A proline in a glycine- and proline-rich loop marks this site on a putative glyoxylase. Beside the loop lie a beta strand and a methionine-bearing helix. The starting design, a 77-residue minibinder, pairs its first strand with the target's strand and rests its first helix against both the loop and the target's helix.

Target sequence: MGIAGKMTASMIHHVSLGVRDLSLSGAFYDAALGALGLRRVFEDATAVGYGLTDGEDLLCLKLRPDAAPPGPGFHLAFAAPSRAAVDAFHRAALRVGGSDNGAPGLRPEYEENYYAAFLIDPDGHRIEAVSKGPSD

Starting binder: SRVYSLEDVLELFRAFMAIVNDAIESEPGATGMYLEFETEYFALVTDGREVTAESEDLTYVIRDEEDFLAFLEDLAQ

Structure prediction before any mutation:
Amino acid sequence: MGIAGKMTASMIHHVSLGVRDLSLSGAFYDAALGALGLRRVFEDATAVGYGLTDGEDLLCLKLRPDAAPPGPGFHLAFAAPSRAAVDAFHRAALRVGGSDNGAPGLRPEYEENYYAAFLIDPDGHRIEAVSKGPSD
Amino acid sequence: SRVYSLEDVLELFRAFMAIVNDAIESEPGATGMYLEFETEYFALVTDGREVTAESEDLTYVIRDEEDFLAFLEDLAQ
Repeated sequence: MGIAGKMTASMIHHVSLGVRDLSLSGAFYDAALGALGLRRVFEDATAVGYGLTDGEDLLCLKLRPDAAPPGPGFHLAFAAPSRAAVDAFHRAALRVGGSDNGAPGLRPEYEENYYAAFLIDPDGHRIEAVSKGPSD
Repeated sequence: SRVYSLEDVLELFRAFMAIVNDAIESEPGATGMYLEFETEYFALVTDGREVTAESEDLTYVIRDEEDFLAFLEDLAQ
């Protein structure tokens, strides 16, 4: 699933992941997170941060030439504003080096109205976009 | 700012350690893993070999929950 518990997840201001190539991962996350309304809000030679407000990143990519993902039990989930955004997240990322890890669709085994898509980024990080609203 | 209960903070710590331990079990001897969870008051950071708890003034190597509790006690000073 994702980060444990709603209360636990609300404590986290930002998460950092190691990536082997900032240019490649930047292109992937521009596309994937751009579909969710997130943008680069910080960047330098060794890091790129994504969020909604300049200087306030929700995700930071940190350059580590030997980067490896956490194990298969971990993935990072992003709130999507709509089911269409979940679809766009998945479609856009596949064009820029992402791998499919679960096509957009309902996951009623998790929660009613849980609509999600899953991807693997260029470094093997598992990510998800999820919308929890009812259908339009 | 938000006041967090000790139980909630320990739940976060346990979730973080579970992620690290799963990664080690999945790829023994793994290097290059990097993960950071940052909260308003502290961060948990790993490079796949060790875990640290960090604040503006403190950095502790964390091997177990006892180490994390000691960090929290000093953070509360």

Every structure and outcome here is computed, and none has been confirmed by experiment. Each mutant is compared with its parent, the best design up to that point, and all mutations are in the binder.

## Mutant 1: Y4->I and E36->D

Binder Y4 leans on target M11. Binder E36 hydrogen-bonds to target S16, pairs with its backbone and forms a salt bridge with target K62.

The mutant comes out far behind in the prediction, with no reliable placement on the target. Aspartate is one methylene shorter than glutamate and may fall short of those polar partners, though losing the tyrosine ring could also contribute.

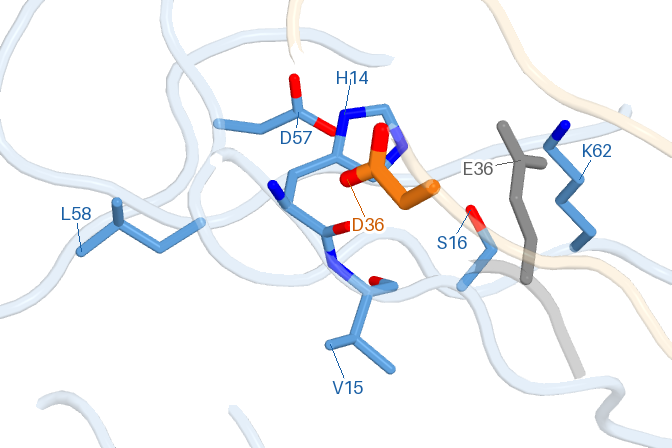
E36->D laid onto the parent's pose near target S16 and K62, with the old side chain gray, the new one orange and target residues blue. In every panel, a dashed line is a polar contact in that particular model; only those that persist from model to model count as bonds in the text.

## Mutant 2: A23->S

Binder A23, in the first helix, sits against the loop proline, target P70.

This mutation is predicted to strengthen binding greatly, and the mutant becomes the parent. Serine stays against P70 and adds a hydrogen bond to the backbone of target G71. Elsewhere, binder L35 gains contact with P70 as binder I19 loses it, and binder R2 leaves target M7. The hydroxyl probably helps by securing an exposed piece of loop backbone while adding very little bulk.

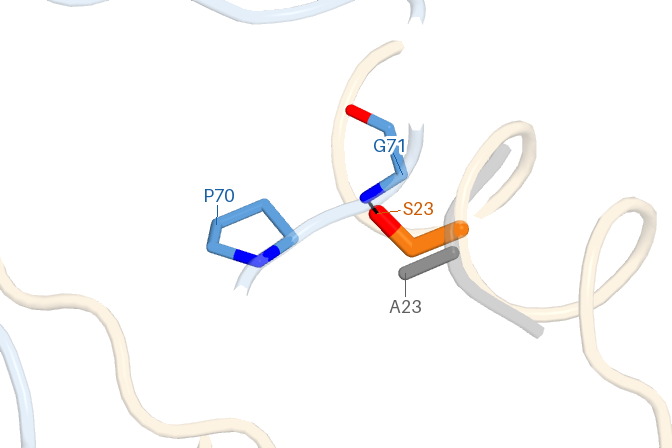
A23->S beside target P70 and G71.

## Mutant 3: G32->W

Binder G32, in the loop leading into the first strand, makes a main-chain hydrogen bond with target A68.

The predicted effect is strongly negative. Tryptophan keeps that bond but finds no new partner, and binder E36 loses a hydrogen bond to target S16. Such modest changes hardly explain so large a drop. Glycine may permit a loop conformation that is strained with a bulky residue.

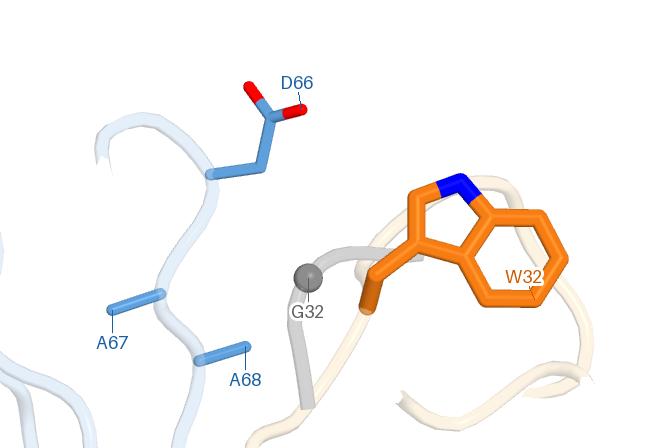
G32->W near target D66, A67 and A68.

## Mutant 4: M33->D and E66->D

Binder M33 lies against target P70, whereas binder E66, in the second helix, has no lasting contact with the target.

Together the mutations are predicted to be very damaging, and no dependable bound arrangement emerges. Position 33 is the likelier cause, since a short, charged side chain is a poor substitute for methionine against a nonpolar proline ring, but this pair does not separate the effects.

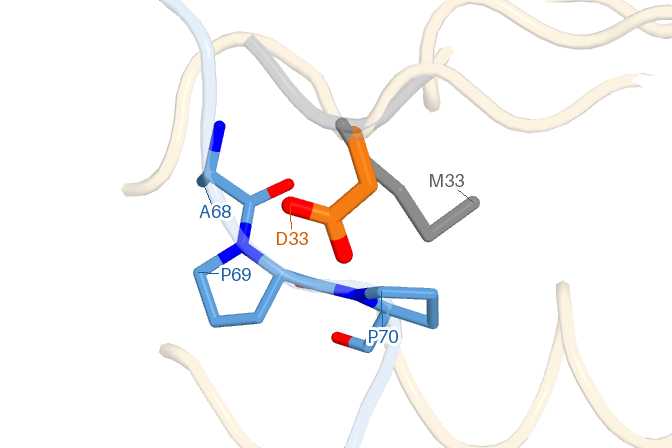
M33->D near target A68, P69 and P70.

## Mutant 5: I19->A, L35->R and E40->A

Binder I19 and L35 both touch target F74, and L35 also meets target P70. Binder E40 rests on target H13.

This set is predicted to diminish binding sharply, leaving the binder's position uncertain. Trimming the isoleucine removes nonpolar surface, and arginine brings a charge into the same greasy patch. Either could spoil the packing around target F74, and the share of E40->A is unknown.

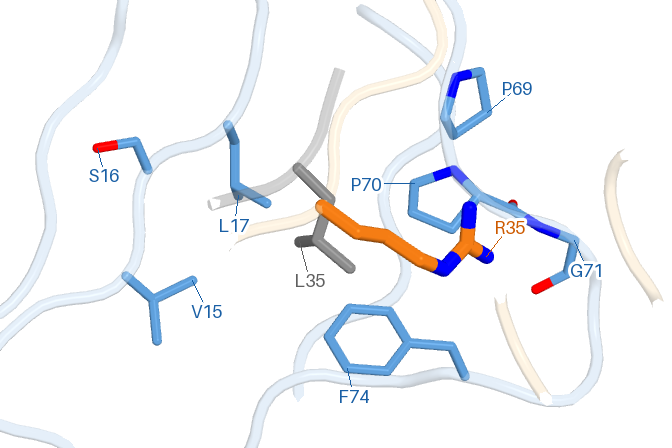
L35->R laid onto the parent's pose near target V15, L17, P70 and F74.

## Mutant 6: M33->I and F37->K

Binder M33 covers target P70, while the ring of binder F37 nestles among target I12, V15 and F74.

The prediction puts this mutant far behind the parent and yields no convincing complex. Burying a lysine charge among hydrophobic residues is a plausible cause, although a beta-branched residue at binder position 33 may carry its own cost.

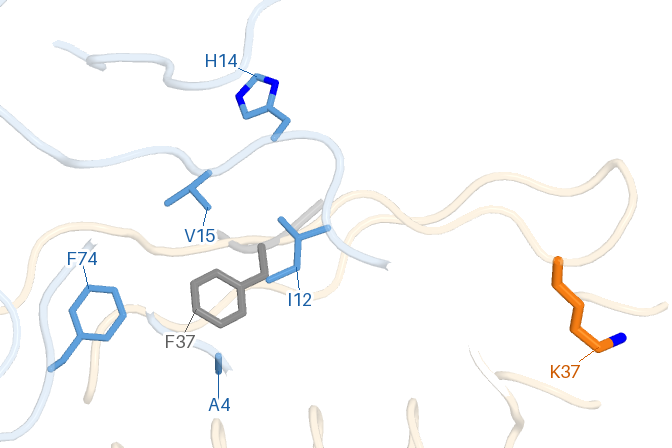
F37->K superimposed on the parent's pose among target I12, V15 and F74.

## Mutant 7: R2->H, T39->F and E40->N

Binder R2 hydrogen-bonds to the backbone of target S10. Just past the first strand, binder T39 and E40 touch target M11 and H13, respectively.

The combination is predicted to weaken binding substantially. The new histidine makes no lasting contact, while the phenylalanine reaches target I12 as well as M11, and the asparagine hydrogen-bonds to H13. Added contacts need not mean a better interface: the lost arginine bond, or strain in the binder's loop, may outweigh them.

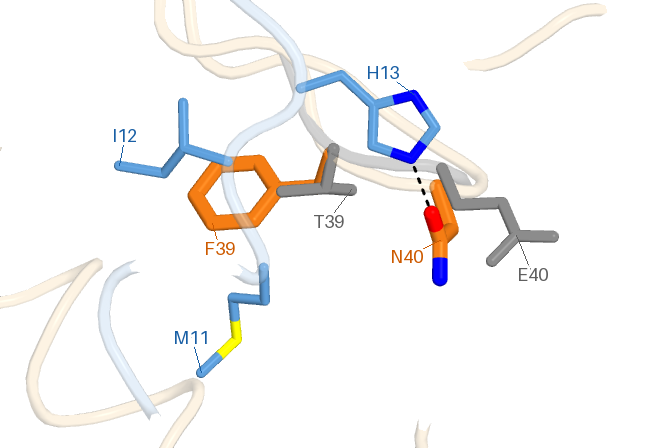
T39->F and E40->N beside target M11, I12 and H13.

## Mutant 8: V9->I, M33->D and E40->R

In the parent, binder V9 meets target M11, binder M33 meets target P70, and binder E40 meets target H13.

A large negative effect is predicted, and the binder cannot be placed with confidence. M33->D is shared with mutant 4, which adds to the suspicion that a carboxylate is unwelcome beside the proline.

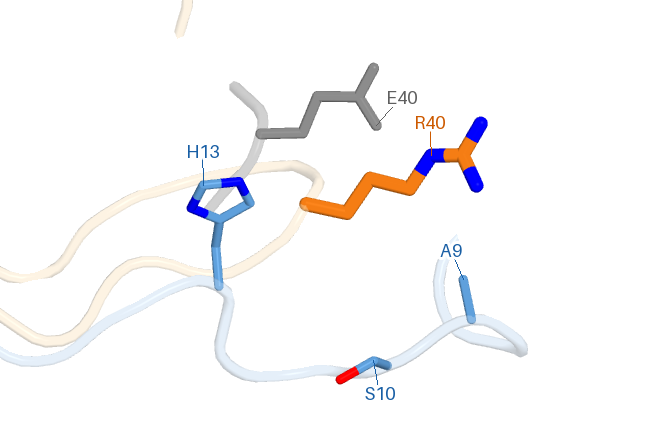
E40->R near target A9, S10 and H13.

## Mutant 9: A15->L, Y34->F and E38->K

Binder A15 has no regular partner on the target. Binder Y34 lies over target G18, K62 and R64, and binder E38 pairs with the backbone of target H13 and H14 while resting against H14.

This mutant comes out ahead in the prediction, and all three mutations are carried forward. The leucine only grazes target I3 and A4, and the lysine preserves the glutamate's contacts. The phenylalanine keeps the tyrosine's partners and adds target S16 and L17. A closer-lying ring or the charge reversal could be responsible, but neither is isolated here.

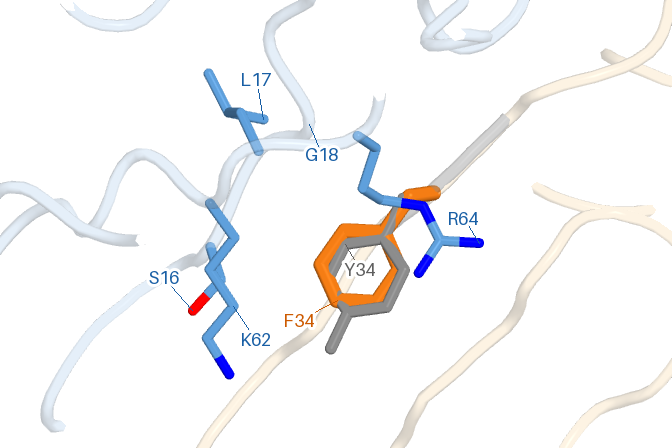
Y34->F against target S16, L17, G18, K62 and R64.

## Mutant 10: M33->F and F34->Y

Binder M33 contacts target P70, and its neighbour F34 spans target S16 to G18, along with K62 and R64.

The pair is predicted to be severely damaging, with no well-defined docking. Since tyrosine at position 34 was compatible with earlier parents, suspicion falls on position 33, where a rigid ring may not fit the space that a flexible methionine occupies.

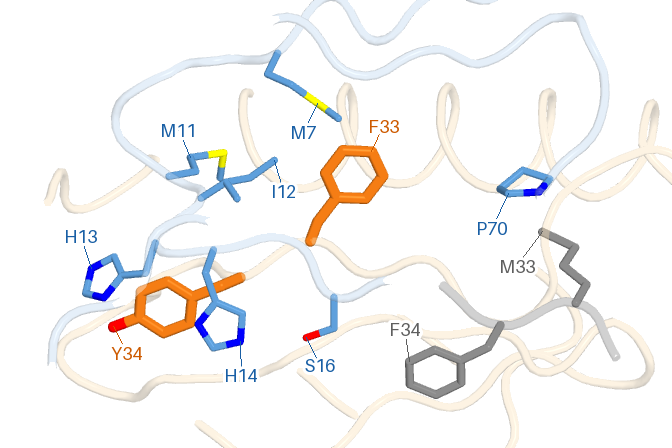
M33->F and F34->Y laid onto the parent's pose, with target residues including H14, S16 and P70.

## Mutant 11: D8->E and T46->V

Binder D8, in the first helix, just brushes target M11. Binder T46, in the second strand, makes no persistent contact with the target.

These mutations are predicted to boost binding, and the mutant takes over as parent. The longer glutamate lightly touches target M7 as well as M11, while the valine still has no partner there. The contacts explain little. Valine might stabilize the binder's own sheet, but the gain belongs to the pair.

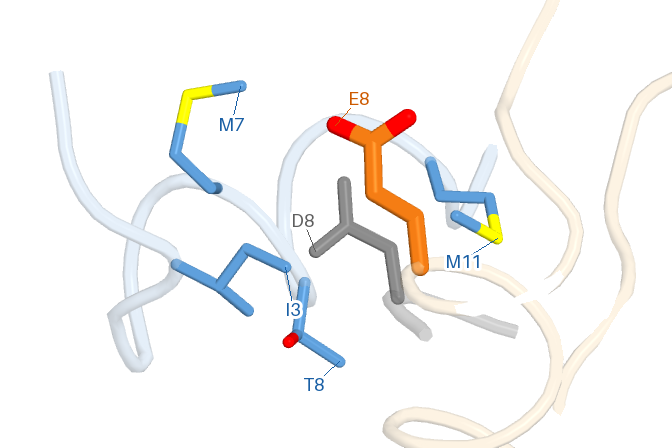
D8->E near target I3, M7, T8 and M11.

## Mutant 12: V9->I and E40->R

Binder V9 and E40 still rest on target M11 and H13, respectively.

Both mutations are predicted to be tolerated, with essentially no change, so the parent stays. Each new side chain keeps its predecessor's partner. Isoleucine closely resembles valine, and the contact with H13 apparently needs no negative charge. Both also appeared in mutant 8, which points further to M33->D as the problem there, although the parent has since changed.

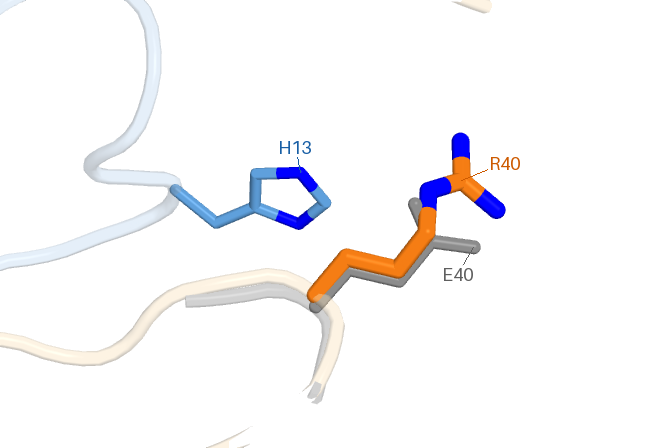
E40->R beside target H13.

## Mutant 13: E7->D and L15->A

Neither E7 nor L15, both in the binder's first helix, holds a consistent contact with the target in this parent.

The mutant comes out about level in the prediction and is not kept. Neither replacement engages the target. Returning to alanine at no evident cost suggests that the leucine contributed little to mutant 9.

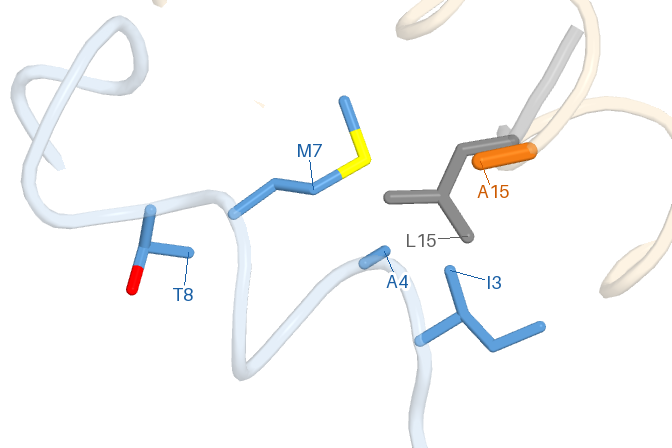
L15->A near target I3, A4, M7 and T8.

## Mutant 14: E11->K, L35->F and E40->I

Binder E11 skims target T8, binder L35 fits against target P70 and F74, and binder E40 touches target H13.

Binding is predicted to weaken markedly, and no trustworthy pose is found. Phenylalanine may be too bulky for the leucine's niche, which would make shape matter there as well as hydrophobicity. The other two mutations cannot be cleared, however.

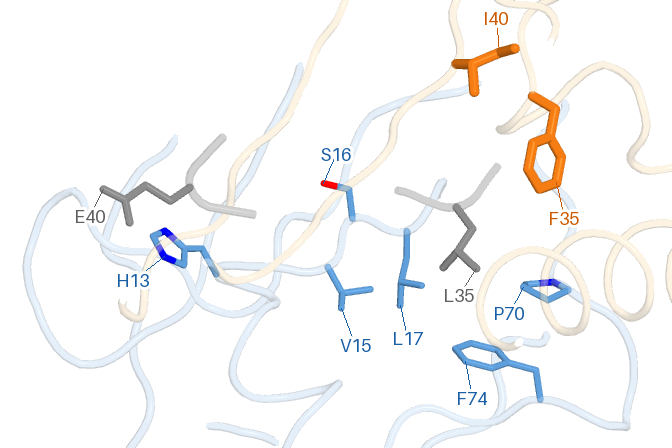
L35->F and E40->I superimposed on the parent's pose near target H13, P70 and F74.

## Mutant 15: F34->Y

Binder F34 lies across target S16, L17, G18, K62 and R64, and this mutation gives the ring back its hydroxyl.

The predicted effect is roughly neutral, and the parent keeps its phenylalanine. Tyrosine gives up S16 and L17 but holds the rest, so those extra contacts seem to matter little. That implicates M33->F in mutant 10. By elimination it also hints at E38->K as the useful part of mutant 9, though that mutation is never tested alone.

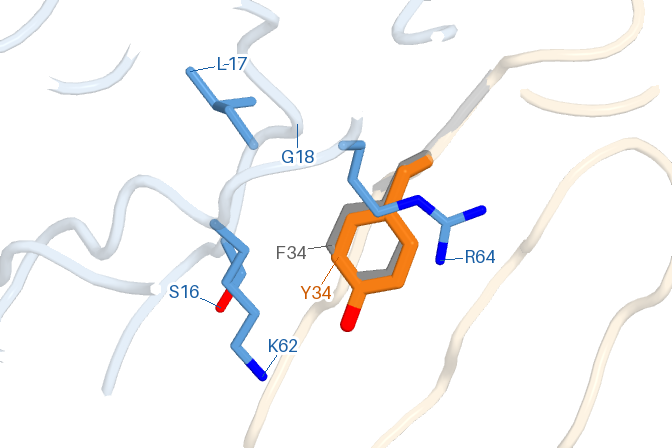
F34->Y with target S16, L17, G18, K62 and R64.

## Mutant 16: V9->M and E40->Y

Binder V9 sits against target M11, and binder E40 against target H13.

This mutant falls far behind in the prediction, without a settled position on the target. Isoleucine and arginine are tolerated at these positions, so added size alone is an unlikely explanation. The loss of branching at position 9 or a stiff ring at position 40 may be at fault, but there are no contacts to decide between them.

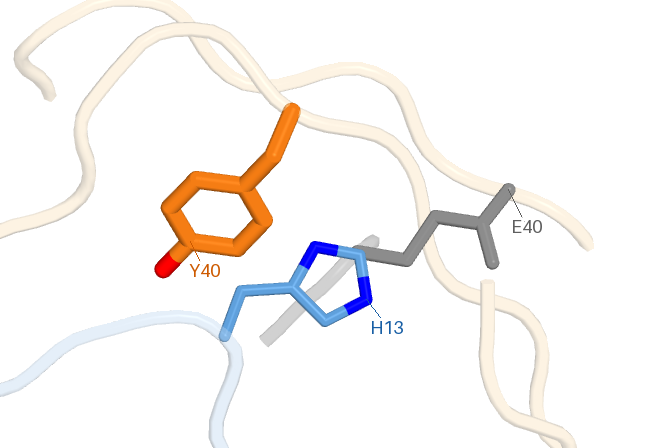
E40->Y laid onto the parent's pose beside target H13.

## The resulting design

The best design is mutant 11, which carries D8->E, A15->L, A23->S, Y34->F, E38->K and T46->V. It comes out far ahead of the start in the prediction, with a confidently modelled interface.

Final binder: SRVYSLEEVLELFRLFMAIVNDSIESEPGATGMFLEFKTEYFALVVDGREVTAESEDLTYVIRDEEDFLAFLEDLAQ

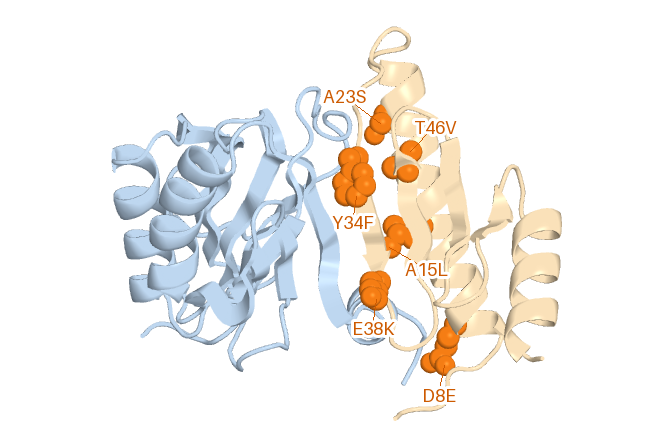
The whole final complex, with the target pale blue, the binder pale orange and side chains that differ from the start as orange spheres.

## What this target wants

The predictions favor a binder strand paired with the backbone of target H13, H14 and S16. On one face, binder L35 and F37, joined by I19 from the helix, cover the nonpolar patch of target I12, V15, P70 and F74. On the other, binder position 34 takes phenylalanine or tyrosine, glutamate at 36 reaches target S16 and K62, and lysine at 38 may help.

At the target's loop, the clearest preference is for serine over alanine at binder position 23, bonding to the backbone of target G71, with glycine kept at binder position 32 and methionine at 33. Around target M11, the favored designs retain binder Y4, L12 and a branched residue at position 9. Binder position 40 accepts glutamate or arginine against target H13.

The predictions argue against tryptophan at binder position 32. Less directly, because the evidence comes from combined mutations, they also disfavor charge at 33, 35 or 37, aromatic rings at 33 or 35, and a shortened acid at 36.